# Reshaping a minibinder for an Rrf2 family regulator

Our target was an Rrf2 family transcriptional regulator from Lentisphaerota, possibly a single domain of the protein. The site was largely helical, with basic residues near the start of the chain lying alongside aromatic and polar side chains.

The target sequence: MKISARARYGLRILLDLAANSRDFPRSIKDIAQSQQISVKFISQLVIPLRQAGYIRSIRGSQGGLQMSRRPELITLLNIIETMEGPIRVLDCVSCAKVCPRQDNCRASSIWSGLNACIRDYLQKITLKDILEEKRTGDTAAKSTPPQT

The starting minibinder, 86 residues long: SSKFYDAALLMKLLLKVSVSKDEEGKKVKKDVLRFIKRMSEKERKELFKDYPKDFAEDELEEVEEVDDNEEIDEELIEKYMKKVNQ

Here is the predicted structure of the unmutated complex.
Amino acid sequence: MKISARARYGLRILLDLAANSRDFPRSIKDIAQSQQISVKFISQLVIPLRQAGYIRSIRGSQGGLQMSRRPELITLLNIIETMEGPIRVLDCVSCAKVCPRQDNCRASSIWSGLNACIRDYLQKITLKDILEEKRTGDTAAKSTPPQT
Amino acid sequence: SSKFYDAALLMKLLLKVSVSKDEEGKKVKKDVLRFIKRMSEKERKELFKDYPKDFAEDELEEVEEVDDNEEIDEELIEKYMKKVNQ
Repeated sequence: MKISARARYGLRILLDLAANSRDFPRSIKDIAQSQQISVKFISQLVIPLRQAGYIRSIRGSQGGLQMSRRPELITLLNIIETMEGPIRVLDCVSCAKVCPRQDNCRASSIWSGLNACIRDYLQKITLKDILEEKRTGDTAAKSTPPQT
Repeated sequence: SSKFYDAALLMKLLLKVSVSKDEEGKKVKKDVLRFIKRMSEKERKELFKDYPKDFAEDELEEVEEVDDNEEIDEELIEKYMKKVNQ
């Protein structure tokens, strides 16, 4: 299992908009410059984000993109599943017909439990939480790499 | 028909169907990946030229996983291509 590039870029677009589109719409050109990705790619990633109701388009010369849902109401799970579909640690999780041993497989419950833990973790993190993470960078470093 | 040979439209279709929850959209995704798998290396480079390298690597990994022996349902792809082109 990995988090796809489109989910990572979708998150980056939403973070840029949450930080920069409060007073005025944010142009796709400005997002492209800030995130160092093409206008073409952003224009395509915006489609599922708009369909999910996270952002809206504003037309006109002063137009662009704006958040249409409050950042504290958008979870990291929502964003990942919007961009790449349901999270599964293995193909057999959440699809009984993929594995013929699922009814009699002792390991099946372990993988389903792990998948539920991953979903629960991602569901507790909001776009607002991530936006504010920069201000506590030392705290994030405490939870990760070895110190030697 | 070769209407989806337009690189930008093909990528738009791929992105749209990649998050589809129904079986029809999942079938279209696999058929688009099969079509990309049958492309030359030059054609694939052109397809992804305006996209980040890590995105292209993710999609090409999925391309390698699809079964190349299945026929492509061109009528179904045309149906979805019309939706994306609107």

Every structure here was generated by a model, and every effect on binding was predicted by evaluating those structures, not measured. Each variant was made from the running best and compared with it.

## The loop before helix 4 and the acids that follow

We began with Y51F and P52D in a binder loop. Y51 had rested against target K40, F41 and Q44, and P52 against target Y9 and F41. The variant came out far behind in the prediction. It had no reliable pose, leaving no new contacts to explain the loss.

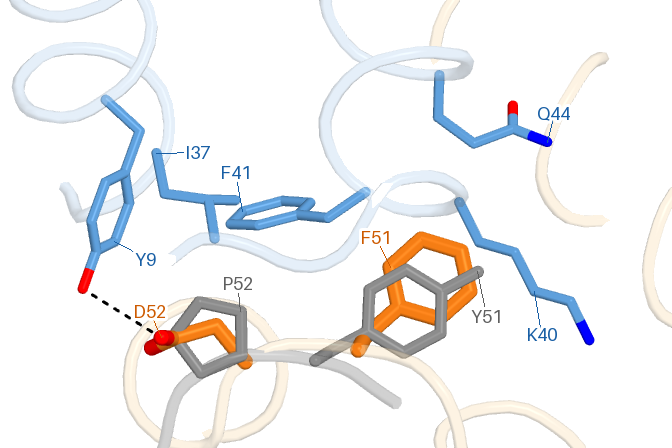
Y51F and P52D near target Y9, I37, K40, F41 and Q44, with old side chains gray, new ones orange and target residues blue. Throughout, dashed lines are the polar contacts of just the one model drawn; only those that persist from model to model count as bonds in the text.

Next came D54K and D58E in binder helix 4. D54 had touched target A5, hydrogen-bonded to Y9 and formed a salt bridge with R8, while D58 held target K2 and the A5 backbone. The modelled interface deteriorated sharply, and the binder could not be placed with confidence. A lysine facing target R8 may have been repelled.

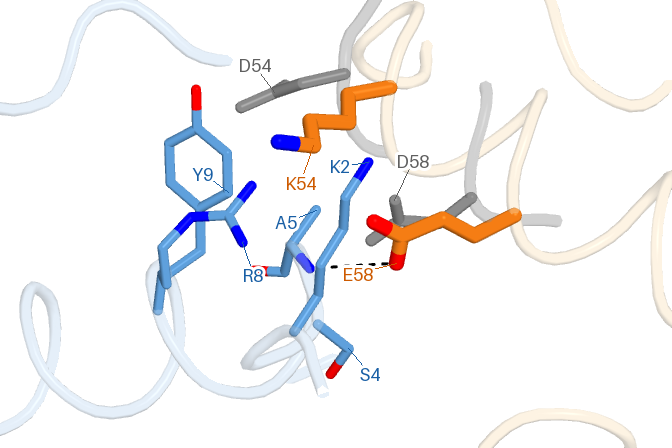
D54K and D58E beside target K2, S4, A5, R8 and Y9.

P52F and D58W put aromatic rings where the proline had met target Y9 and F41 and the aspartate had paired with target K2. The swaps were expected to reduce affinity greatly. No convincing pose emerged; either bulk or the lost charge could have been responsible.

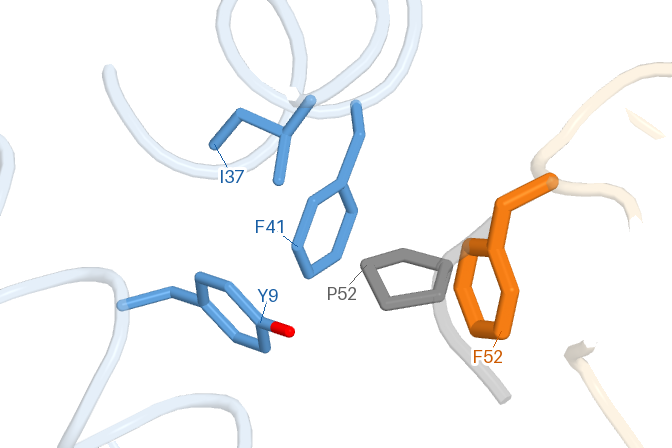
P52F laid onto the earlier pose, with target Y9, I37 and F41.

A8V and D58T changed a helix 1 alanine, whose backbone bonded to target Q44, and that same partner of target K2. This pair fell far behind in the prediction. Its placement was uncertain, though threonine could not have kept the salt bridge.

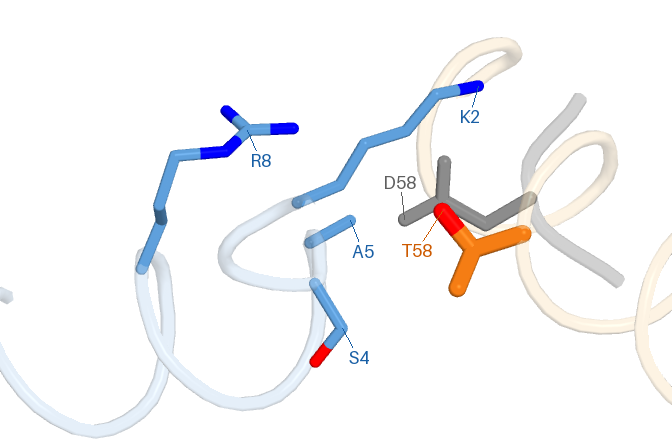
D58T with target K2, S4, A5 and R8.

## In and around helix 1

S18L replaced a loop serine that had hydrogen-bonded to target R6. The prediction was about level, so the starting design stayed. Leucine lay against R6, and binder M11, L15 and K16 gained contacts, perhaps offsetting the lost bond.

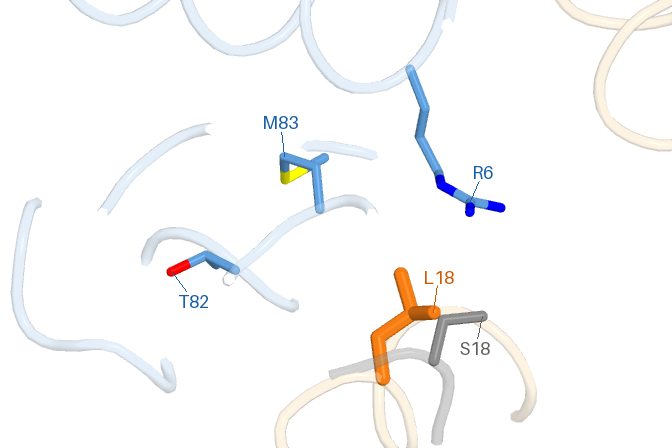
S18L with target R6, T82 and M83, the old binder laid onto the new pose.

A8V then appeared alone, at the backbone link to target Q44. Predicted affinity hardly moved, and the swap was not kept. Valine preserved that bond and reached target K40. Its tolerance here pointed to D58T as the likely trouble in the earlier pair.

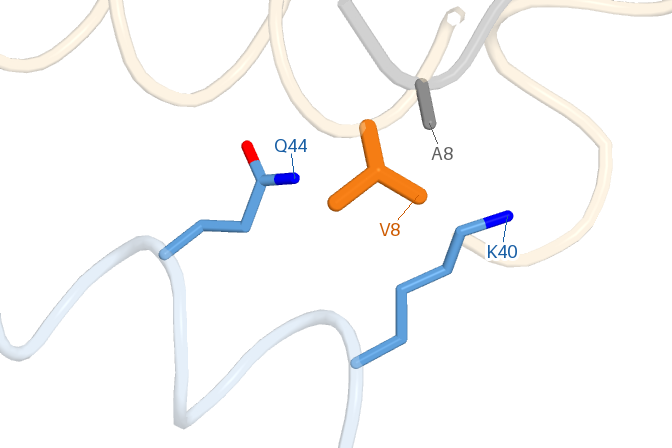
A8V beside target K40 and Q44.

## The target's basic patch

D54F and D58M made hydrophobic residues of the acids paired with target R8 and K2. The modelled interface deteriorated badly. No dependable pose was found, plausibly because neither basic residue kept its acidic partner.

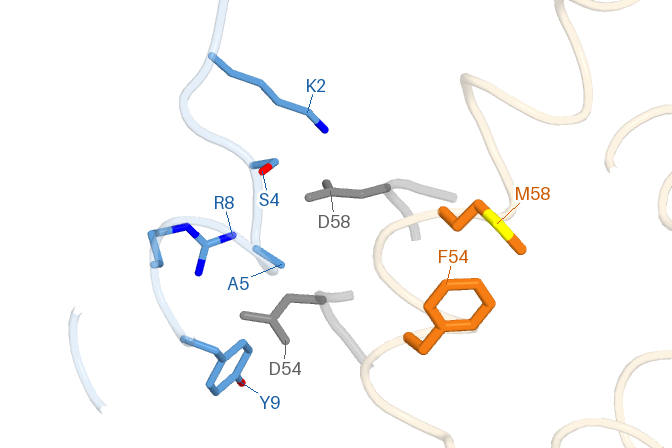
D54F and D58M laid onto the earlier pose, with target K2, S4, A5, R8 and Y9.

D58E, by itself, lengthened the acid that held target K2 and the A5 backbone. It came out ahead in the prediction and became the running best. Glutamate kept both links, added a salt bridge to target R8 and nestled against S4 and A5. Its extra methylene probably let it reach both charges. That also implicated D54K in the earlier loss.

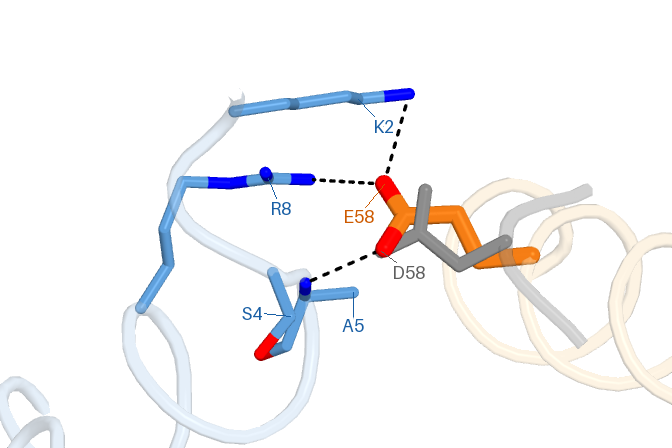
D58E among target K2, S4, A5 and R8.

With E58 in place, S18L was paired with R44K. The serine had bonded to target R6; binder R44, in helix 3, had no lasting target contact. A large reduction in affinity was expected, and the pose was unresolved. The contacts did not explain why.

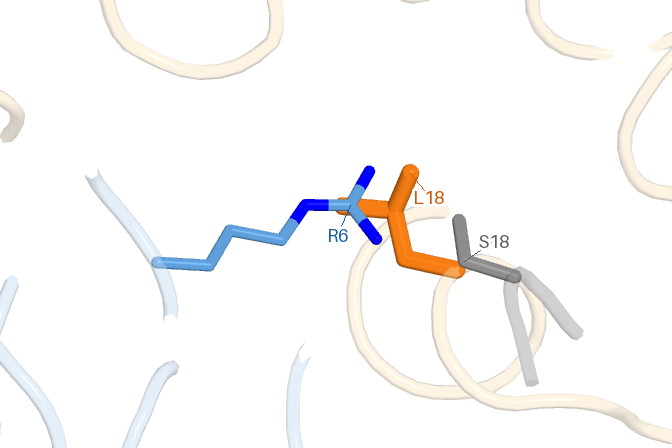
S18L laid onto the earlier pose, next to target R6.

## Around target F41 and Q44

L15Y and Y51F came together. Binder L15 had touched target R6 and Q44, and Y51 target F41 and Q44. The modelled interface improved, and both swaps were carried forward. Y15 lay on target Q44 and I47, while F51 kept its predecessor's partners. Binder K16 gained a backbone bond to target Q51, although binder S18 lost its bond to target R6. The rings may have fitted better, but neither swap could take sole credit.

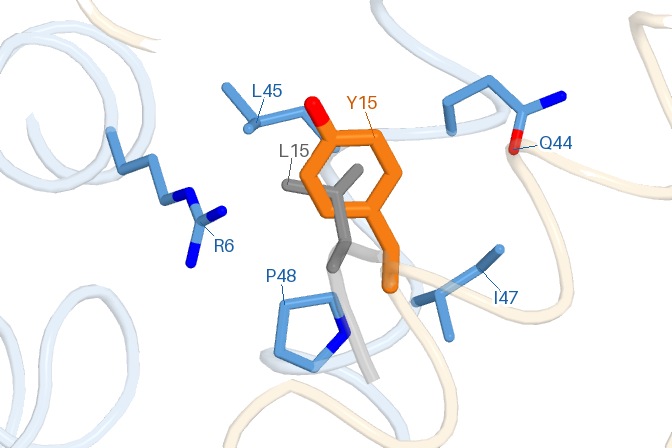
L15Y with target R6, Q44, L45, I47 and P48.

F51Y and E58D restored two starting residues, at the ring touching target F41 and Q44 and the acid bridging target K2 and R8. The prediction put this variant far behind, without a trustworthy pose. A shorter reach and an added hydroxyl were both possible causes.

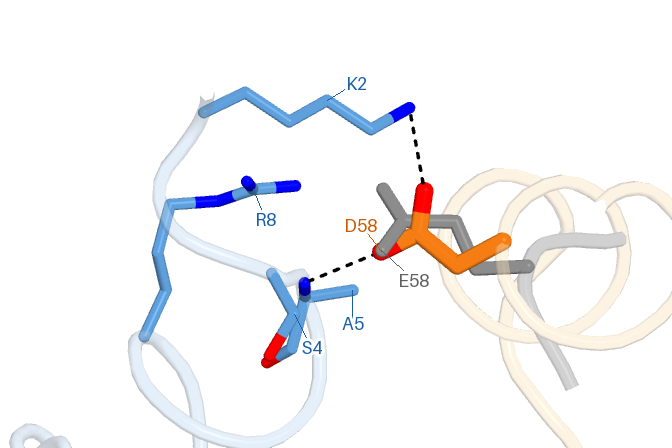
E58D near target K2, S4, A5 and R8.

Then came D50F and D54E. Binder D50 had a salt bridge to target K40 and a backbone bond to S38; D54 engaged target R8 and Y9. Predicted affinity dropped steeply, and the binder's position was unclear. Losing the K40 pairing may have hurt, or a longer acid may not have suited position 54.

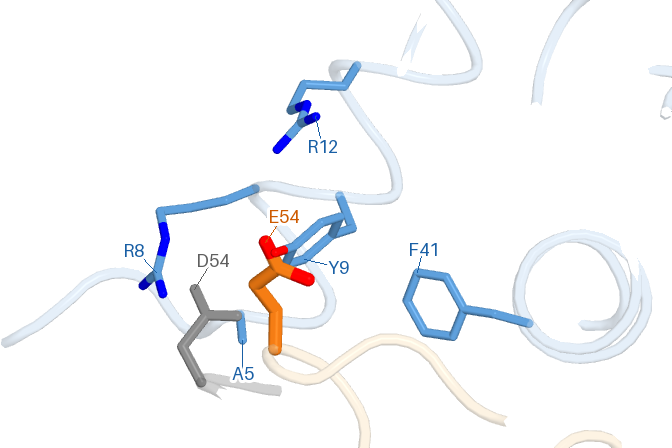
D54E laid onto the earlier pose, with target A5, R8, Y9, R12 and F41.

F51A and E58D trimmed both the ring on target F41 and Q44 and the acid between target K2 and R8. The modelled interface deteriorated greatly. Alanine touched only F41, and aspartate kept K2 but lost R8. Both smaller residues apparently fell short, despite contacts regained elsewhere.

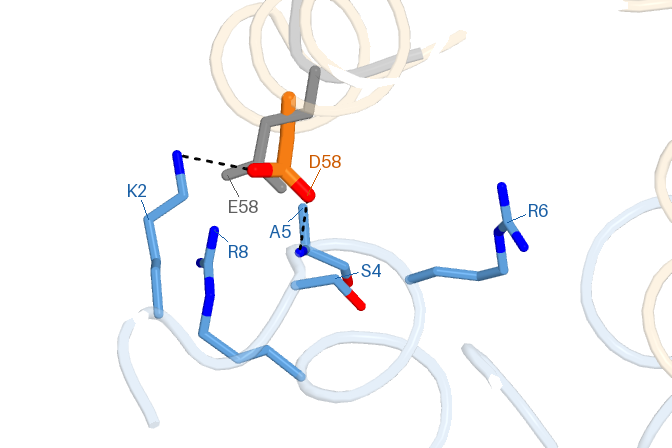
E58D with target K2, S4, A5, R6 and R8.

Y15N exchanged the ring lying on target Q44 and I47 for a small amide. This single swap landed far behind in the prediction. Asparagine hydrogen-bonded to target R6 and Q44, but the I47 contact vanished, and binder F55 lost target Y9 and L45. The new bonds seemingly could not pay for the lost packing.

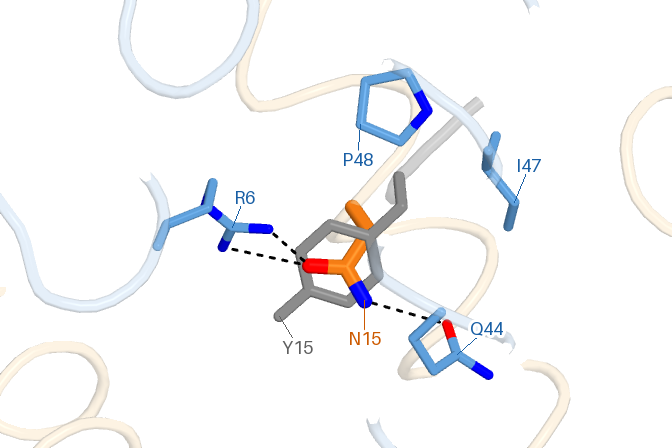
Y15N beside target R6, Q44, I47 and P48.

## From target I47 and Q51 to the aromatic patch

K16A and S18L changed a lysine whose backbone bonded to target Q51 and a serine that now only grazed target R6. Together they were expected to enhance affinity, and they joined the running best. Alanine kept the backbone bond and leucine settled against target R6 and P48, though binder A8 lost its bond to target Q44. Leucine may have helped because there was no longer a serine hydrogen bond to sacrifice, but K16A could also have contributed.

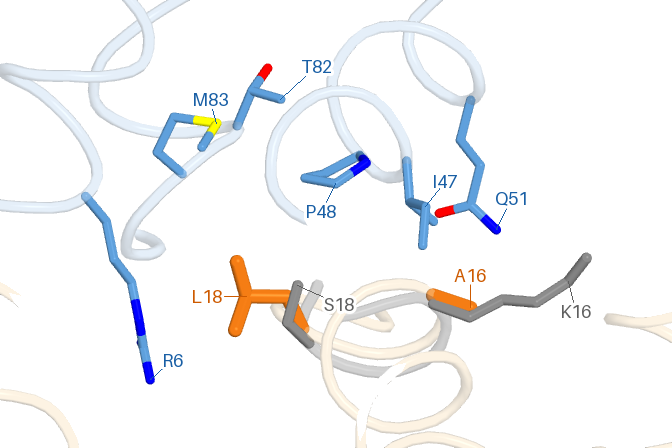
K16A and S18L with target R6, I47, P48, Q51, T82 and M83.

K12A and F51Y altered the lysine lying along target I47 and the ring on target F41 and Q44. The variant trailed far behind in the prediction, with no settled pose. Alanine may have given up packing supplied by lysine's hydrocarbon stem, though the hydroxyl was also a suspect.

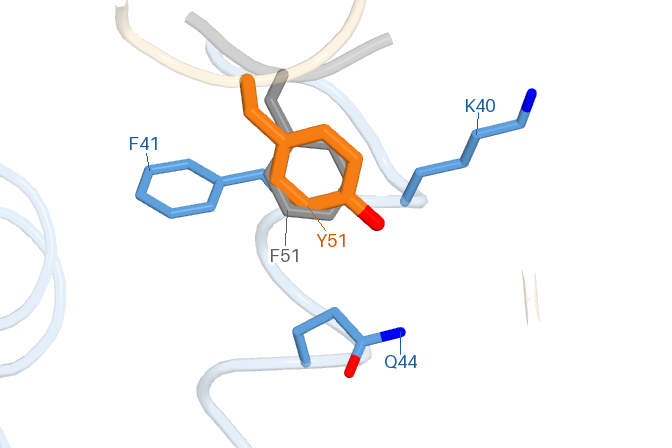
F51Y near target K40, F41 and Q44.

Y15F and F51Y removed a hydroxyl from the ring on target Q44 and I47 and added one to the ring on target F41 and Q44. The modelled interface deteriorated severely. The binder shifted: F15 met target F41, Q44 and L45, Y51 kept only F41, and contacts with target I47 and Q51 disappeared. Hydroxyl placement seemed to influence how helix 1 sat.

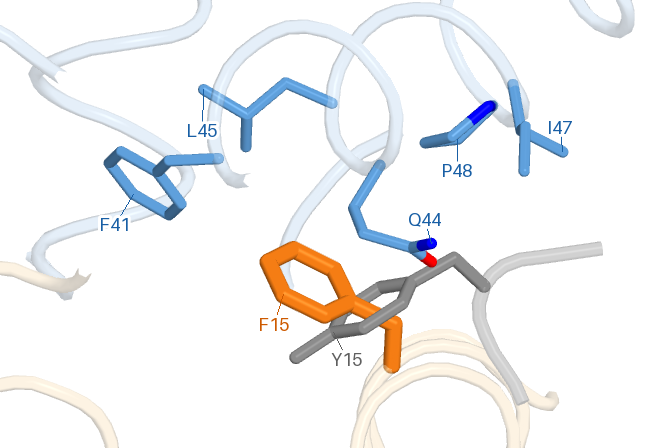
Y15F among target F41, Q44, L45, I47 and P48.

A16Y and P52D replaced the alanine bonded to target Q51 and the proline against target Y9 and F41. A large loss of affinity was predicted. Yet tyrosine added packing on target I47 and Q51, and aspartate hydrogen-bonded to target Y9, while binder D54 lost its packing there. Placing a charge against aromatic rings may have cost more than these additions returned.

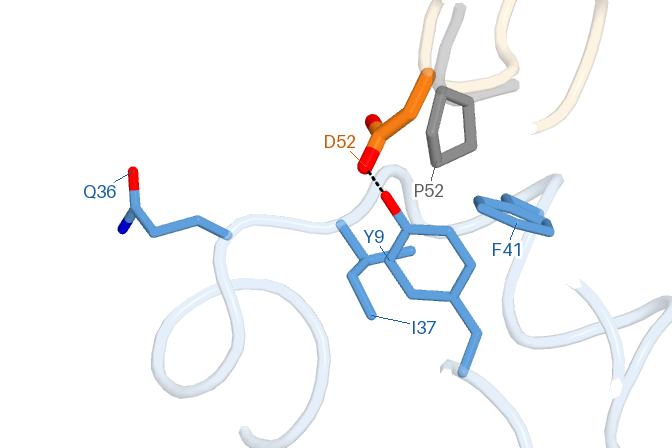
P52D with target Y9, Q36, I37 and F41.

## The whole interface

The overall best carried L15Y, K16A, S18L, Y51F and D58E. It came out far ahead of the start in the prediction, with a confidently modelled interface.

Its sequence: SSKFYDAALLMKLLYAVLVSKDEEGKKVKKDVLRFIKRMSEKERKELFKDFPKDFAEEELEEVEEVDDNEEIDEELIEKYMKKVNQ

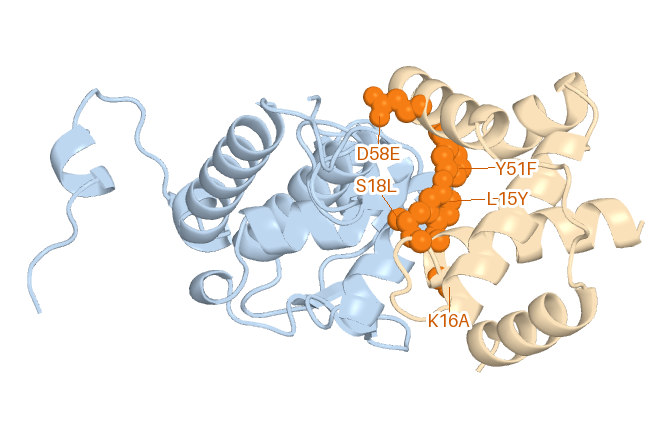
The final complex, with the target pale blue, the binder pale orange and side chains that differ from the start as orange spheres.

So what did this target want? At its basic patch, the predictions favored acids: glutamate at binder position 58, long enough to span target K2 and R8, and aspartate at 54, facing target R8 and Y9. Binder D50 paired with target K40, and the untested binder E59 and E62 with target R6.

Across target Y9 and F41, the favored design placed nonpolar residues: F51, P52 and the untested F55. Along the target stretch from Q44 to P48, the predictions favored tyrosine at binder position 15, supported by K12 and L18. Alanine sufficed at 16, where the bond came from the backbone.

The predictions argued against trading the ring at 15 for a small amide. They also disfavored removing the interface acids, replacing P52, and shrinking or hydroxylating F51, although those warnings all rested on paired swaps.